# Editing a nanobody against a bacterial DUF465 domain-containing protein

The starting design is a 122-residue nanobody that sits against two helices of a bacterial DUF465 domain-containing protein and the loop between them. All structures and binding outcomes here are computed predictions, not assay measurements.

Target: MDEDLIAELEEKLIRLREEHQDMDHAIDRVMAQQPIDFVAVQRMKKRKLQLKDMINKIESEMLPDIIA

Starting nanobody: EVQLVESGGRLVRTGGSLRLSCAASGFTFSTSLMGWFRQAPGKEREVVAAITISTGNAWHADSVKGRFTISRDNAKNTVYLQMNSLKPEDTAVYYCAAVDVKSLDPKGADYWGQGTQVTVSS

Co-folded model of the target and the binder:
Amino acid sequence: MDEDLIAELEEKLIRLREEHQDMDHAIDRVMAQQPIDFVAVQRMKKRKLQLKDMINKIESEMLPDIIA
Amino acid sequence: EVQLVESGGRLVRTGGSLRLSCAASGFTFSTSLMGWFRQAPGKEREVVAAITISTGNAWHADSVKGRFTISRDNAKNTVYLQMNSLKPEDTAVYYCAAVDVKSLDPKGADYWGQGTQVTVSS
Repeated sequence: MDEDLIAELEEKLIRLREEHQDMDHAIDRVMAQQPIDFVAVQRMKKRKLQLKDMINKIESEMLPDIIA
Repeated sequence: EVQLVESGGRLVRTGGSLRLSCAASGFTFSTSLMGWFRQAPGKEREVVAAITISTGNAWHADSVKGRFTISRDNAKNTVYLQMNSLKPEDTAVYYCAAVDVKSLDPKGADYWGQGTQVTVSS
């Protein structure tokens, strides 16, 4: 894998992990507030899961194949 | 397996009362957001009430405020909708919904029950 591509993927991982953490905290805030907005929490949770899926896919692409 | 099972929908007269139940299993109930939605024929599904299970904090849509009350029983993993002073415009299929806030399951953003029919006659 190209060194420039690896660096780009690592930078993308950092951004995605930050966004995932920010979304997790945002969900907690909305859950604690009045009025409760079910649809907003639903949308935020969907985004959080999408971010996790994206992170997992990139991590899988960067893992070396230990067993050929 | 996640299950949300609604019950209690039936035909009632205007001014009557009903209590809907939603029994939940297969996900973390205690940290979930749960709610009731309804869909009348030819209309879009709308949120009626919501409850944060951990705190018991509840919200009700303006169209039902003062008439409907959402509640929970943590021991039974069940959410209720007490419906008083029913009107013909409350006629709809009522759906229980949940967001398992702590789940990492890609399919776990939201869960829906099959629905229970409520019909309010004049």

Numbering is sequential along each chain, with no antibody scheme. The binder's L33, F37, A50, A97 and V99 surround target F38, while its W59 rests on target P35 and I36. CDR3 adds backbone hydrogen bonds to target K45 and salt bridges to target D28 and K46. Each edit is made in the binder's working design, the best version so far, and judged against it.

## G35R

The G35R mutant is predicted to bind far worse. Binder G35, in CDR1, only grazes target F38, and with arginine there the nanobody cannot be placed reliably. A long, charged side chain probably has no room beside that aromatic ring.

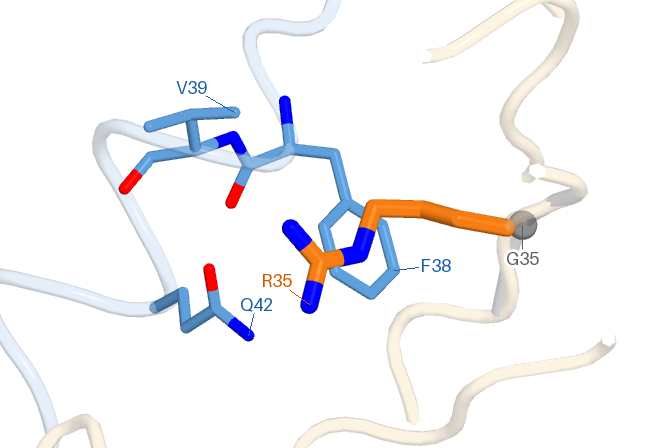
G35R laid onto the earlier pose, with the old residue gray, the new side chain orange and target F38, V39 and Q42 blue. The close-ups each come from a single predicted structure, whose polar contacts are dashed; the description keeps to bonds found in a majority of the models.

## L33W

With L33W, the binder is expected to engage the target far less readily. This CDR1 leucine nestles among target M31, I36, F38 and V41, whereas tryptophan gives no trustworthy pose. Both are hydrophobic, so bulk is the likely problem.

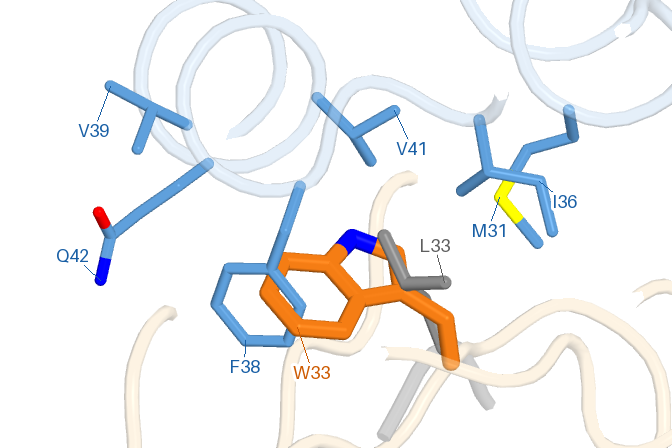
L33W overlaid on the earlier pose, with target M31, I36, F38 and V41.

## T52V

The predicted verdict on T52V is a gain, and it becomes the working design. In CDR2, threonine only brushes target M31 and I36, while valine settles against M31. Swapping a hydroxyl for a methyl keeps the shape and plausibly suits the nonpolar methionine.

Nearby, binder N57 gains a hydrogen bond to the backbone of target M31, and the backbone of binder A58 gains one to target Q34. Binder L33 gives up its own contact with that methionine.

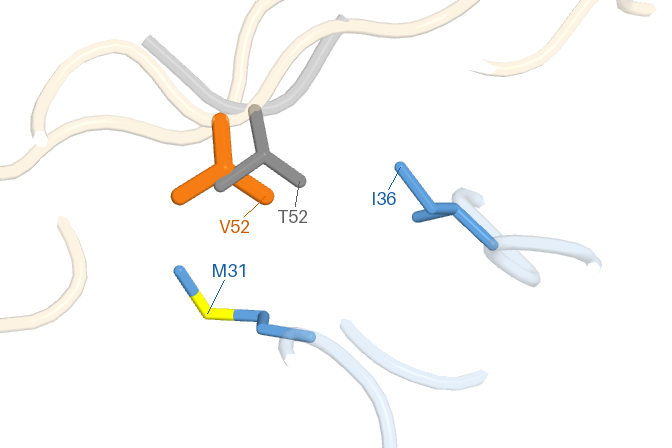
T52V beside target M31 and I36.

## L33Y

L33Y yields a binder modelled to grip far less firmly than the working design. Leucine lies against target I36, F38 and V41, but the tyrosine mutant has no dependable placement. As with tryptophan, a large, rigid ring seems more than this space can hold.

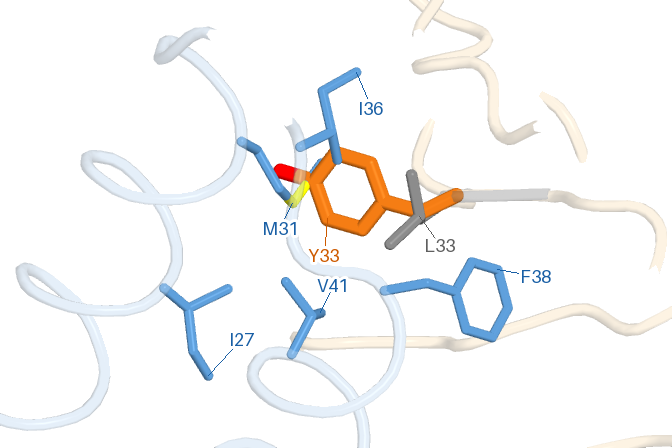
L33Y superimposed on the earlier pose, with target I27, M31, I36, F38 and V41.

## K102N

For K102N, predicted binding is about the same, so the lysine stays. In the working design this CDR3 residue only skims target D28 and K45, and asparagine skims K45 alone. Its positive charge appears to contribute little here.

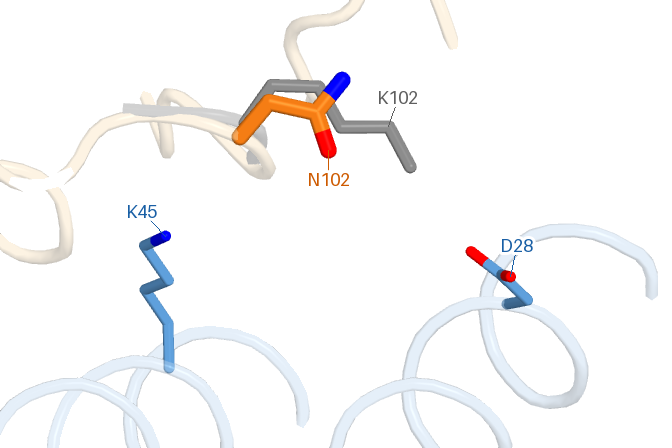
K102N near target D28 and K45.

## L33V

Carrying L33V, the nanobody is predicted to bind less readily. Valine keeps target F38 and picks up M31, but loses I36 and V41. The hydrogen bonds from binder N57 and A58 also go, although other contacts form, including binder V52 against target I36. Valine may be too short to fill the space leucine occupies.

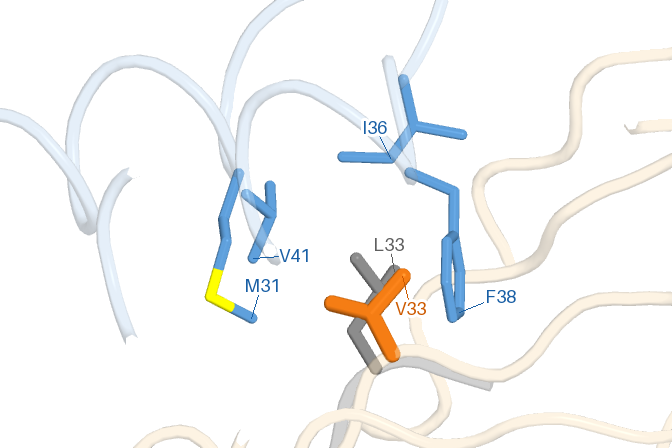
L33V among target M31, I36, F38 and V41.

## A109S

The computed verdict on A109S is neutral, and it is not kept. The CDR3 alanine leans on target K45 and K46, whereas serine makes only glancing contact with target L49. Binder D110 also loses its salt bridge to target K46, which suggests that this pairing is dispensable.

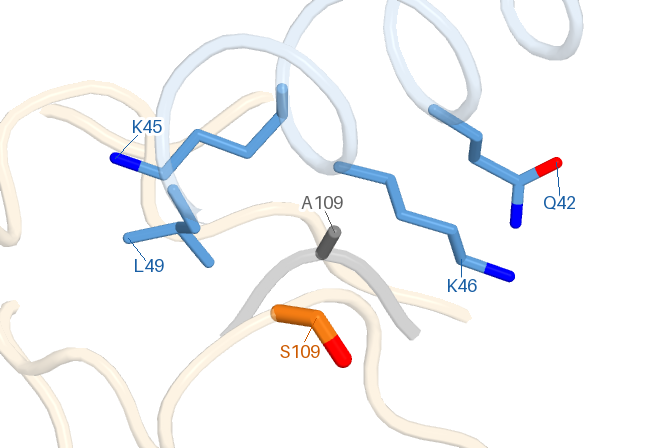
A109S with target Q42, K45, K46 and L49.

## L104V

L104V gives a binder expected to hold on about as firmly, leaving the working design unchanged. Leucine and valine both scarcely reach target L49 from CDR3, so shortening the side chain probably sacrifices little hydrophobic contact.

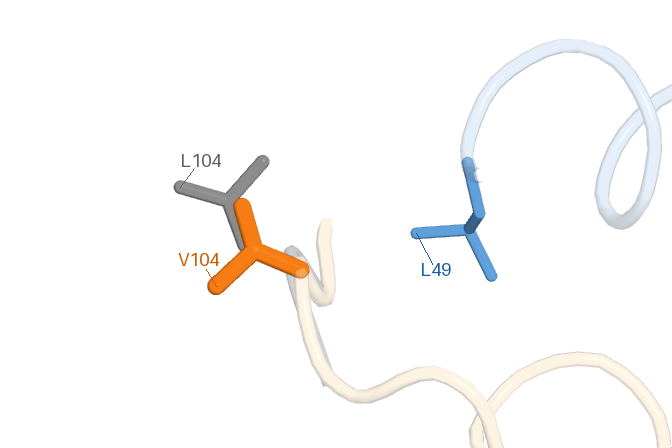
L104V next to target L49.

## A109N

The A109N mutant is modelled to bind much as before, so alanine remains. Asparagine preserves the packing against target K45 and K46. Binder K102 gains a salt bridge to target D24, among other new contacts, while binder D110 loses its bridge to target K46. These shifts may cancel, or each may matter little.

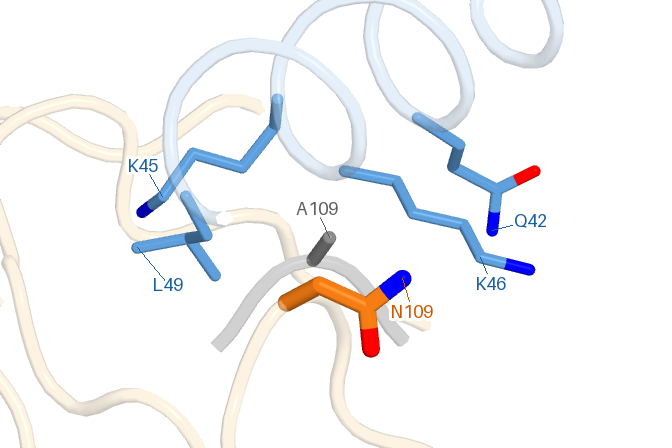
A109N alongside target Q42, K45, K46 and L49.

## M34V

With M34V, the binder is predicted to engage the target about as readily, and the edit is dropped. Either side chain at this CDR1 position only brushes target F38. Binder V101 picks up target I27, and binder D110 loses its polar links to target Q42 and K46, with no evident net effect.

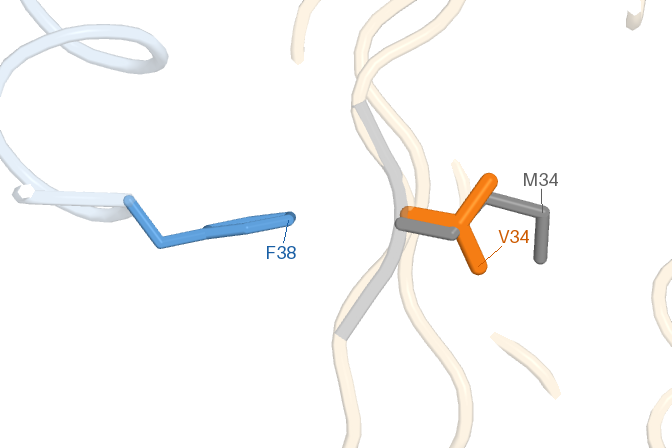
M34V near target F38.

## S103I

S103I comes out as a predicted loss. Both residues hydrogen-bond to target K45 through the backbone, but that lysine trades its bond to the backbone of binder V101 for one to D100. New hydrophobic contacts with target I27 and L49 do not rescue the mutant. A bulky, branched residue may strain CDR3, though the contacts do not settle the cause.

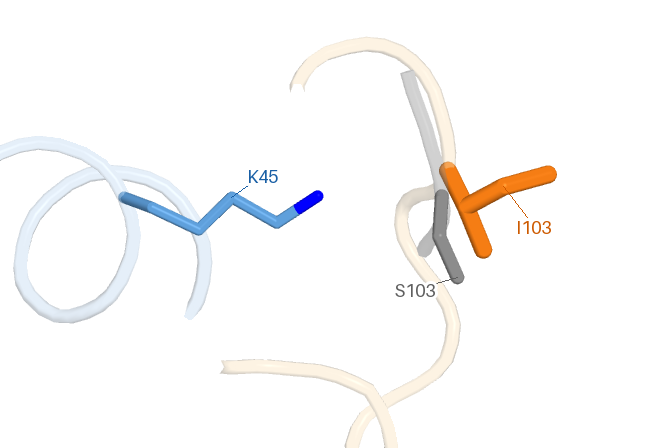
S103I beside target K45.

## L104D

L104D yields a binder predicted to grip more firmly, and it joins T52V in the working design. Where leucine hardly reaches target L49, aspartate lies against target K52. A negative charge plausibly suits this lysine-rich helix, although no salt bridge is modelled for the aspartate itself.

Elsewhere, the backbone of binder D100 gains a hydrogen bond to target K45, and binder K102 forms a salt bridge with target D28. Binder D110 loses its packing against target K46.

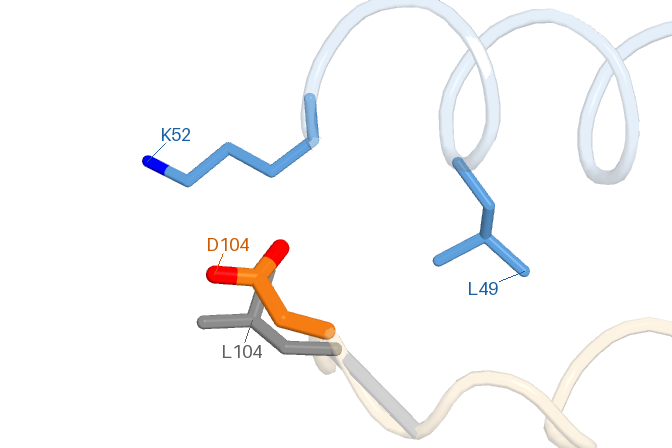
L104D with target L49 and K52.

## L33I

For L33I, computed binding is about level, so leucine stays. Leucine now contacts target F38 and V41, and isoleucine adds M31 and I36. However, binder N57 loses its hydrogen bonds to target M31, Q33 and Q34. The site seems to accept a side chain of equal size, perhaps trading polar contacts for packing.

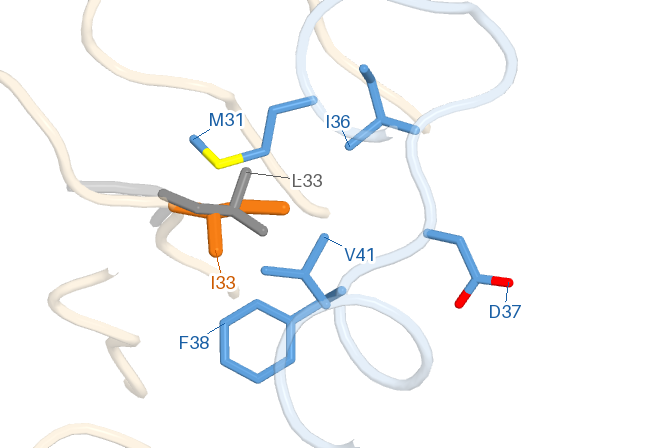
L33I among target M31, I36, F38 and V41.

## S30G

With S30G, the nanobody is expected to bind as before, and the edit is not carried forward. Neither residue at this CDR1 position makes lasting contact with the target, which probably explains the indifference.

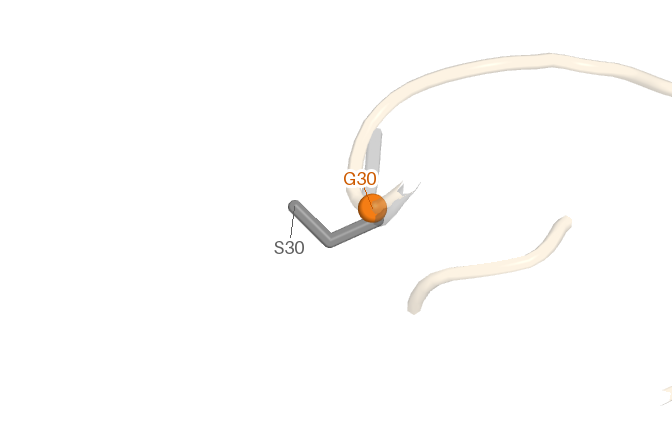
S30G, with no target residue close enough to draw.

## A50F

The predicted verdict on A50F is a large loss. In the working design, this CDR2 alanine touches target I36, while phenylalanine reaches D37 and F38 as well. But binder F37 comes off target V39, and binder N57 loses its bonds to the backbone of target M31 and Q33. The ring probably wedges the surfaces out of register, so more contact at one position need not mean a better fit.

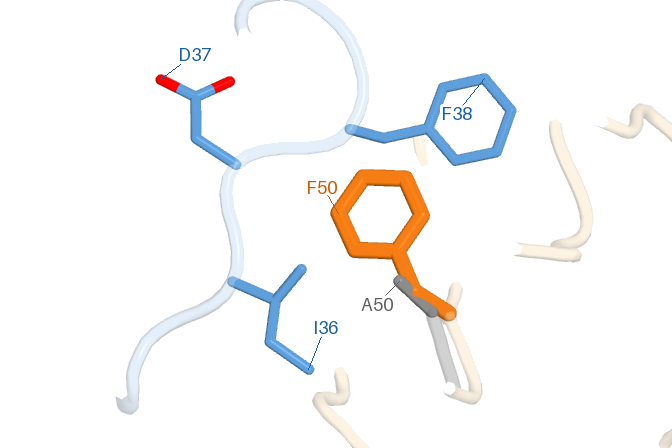
A50F against target I36, D37 and F38.

## V101Y

V101Y gives a binder modelled to hold the target less firmly. Tyrosine keeps valine's contact with target M31 and adds I27. Its backbone still bonds to target K48, but no longer to K45. Binder A109 also slips off that lysine, binder F37 leaves target V39, and binder N57 loses its bond to target Q33. The larger side chain may displace CDR3 and unsettle the wider interface.

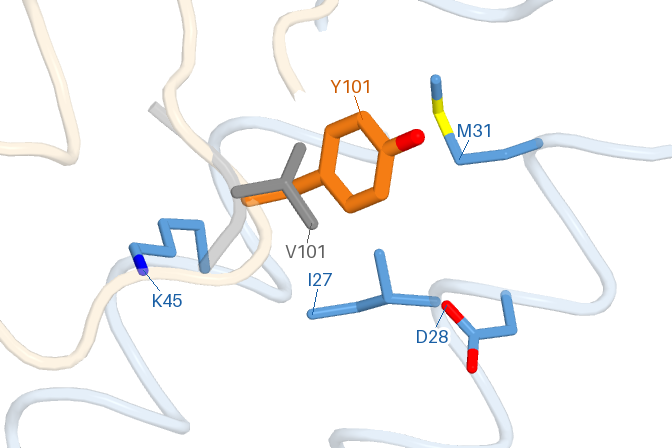
V101Y with target I27, D28, M31 and K45.

## The final design and what the target wants

The best design carries T52V and L104D, and is predicted to bind far better than the start.

Final nanobody: EVQLVESGGRLVRTGGSLRLSCAASGFTFSTSLMGWFRQAPGKEREVVAAIVISTGNAWHADSVKGRFTISRDNAKNTVYLQMNSLKPEDTAVYYCAAVDVKSDDPKGADYWGQGTQVTVSS

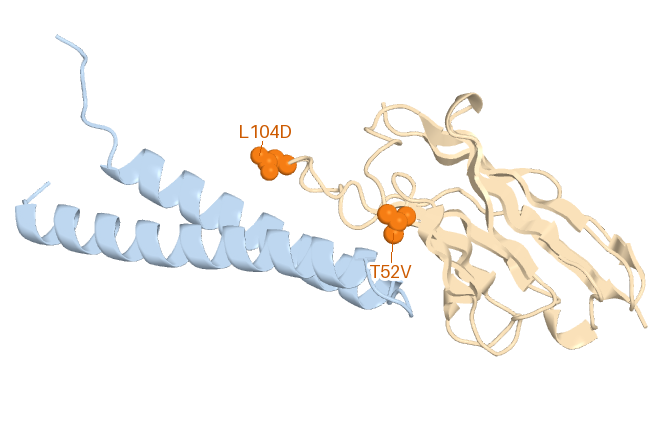
The final complex, with the target pale blue, the binder pale orange and the T52V and L104D side chains as orange spheres.

The predictions favor a closely fitted hydrophobic surface. Binder L33, F37, A97 and V99 enclose target F38, while binder A50 and W59 cover target I36. Binder position 33 does best with leucine or isoleucine, less well with valine and far worse with tyrosine or tryptophan. At 52, valine is preferred to threonine opposite target M31.

Along the target's lysine-rich helix, the models favor CDR3 backbone hydrogen bonds to K45 and K48, with aspartate at binder position 104 facing target K52. Binder positions 30, 34, 102 and 109 tolerate the substitutions tried, without benefit. The main thing to avoid is added bulk within the interface: predicted binding favors glycine over arginine at 35, alanine over phenylalanine at 50, valine over tyrosine at 101 and serine over isoleucine at 103.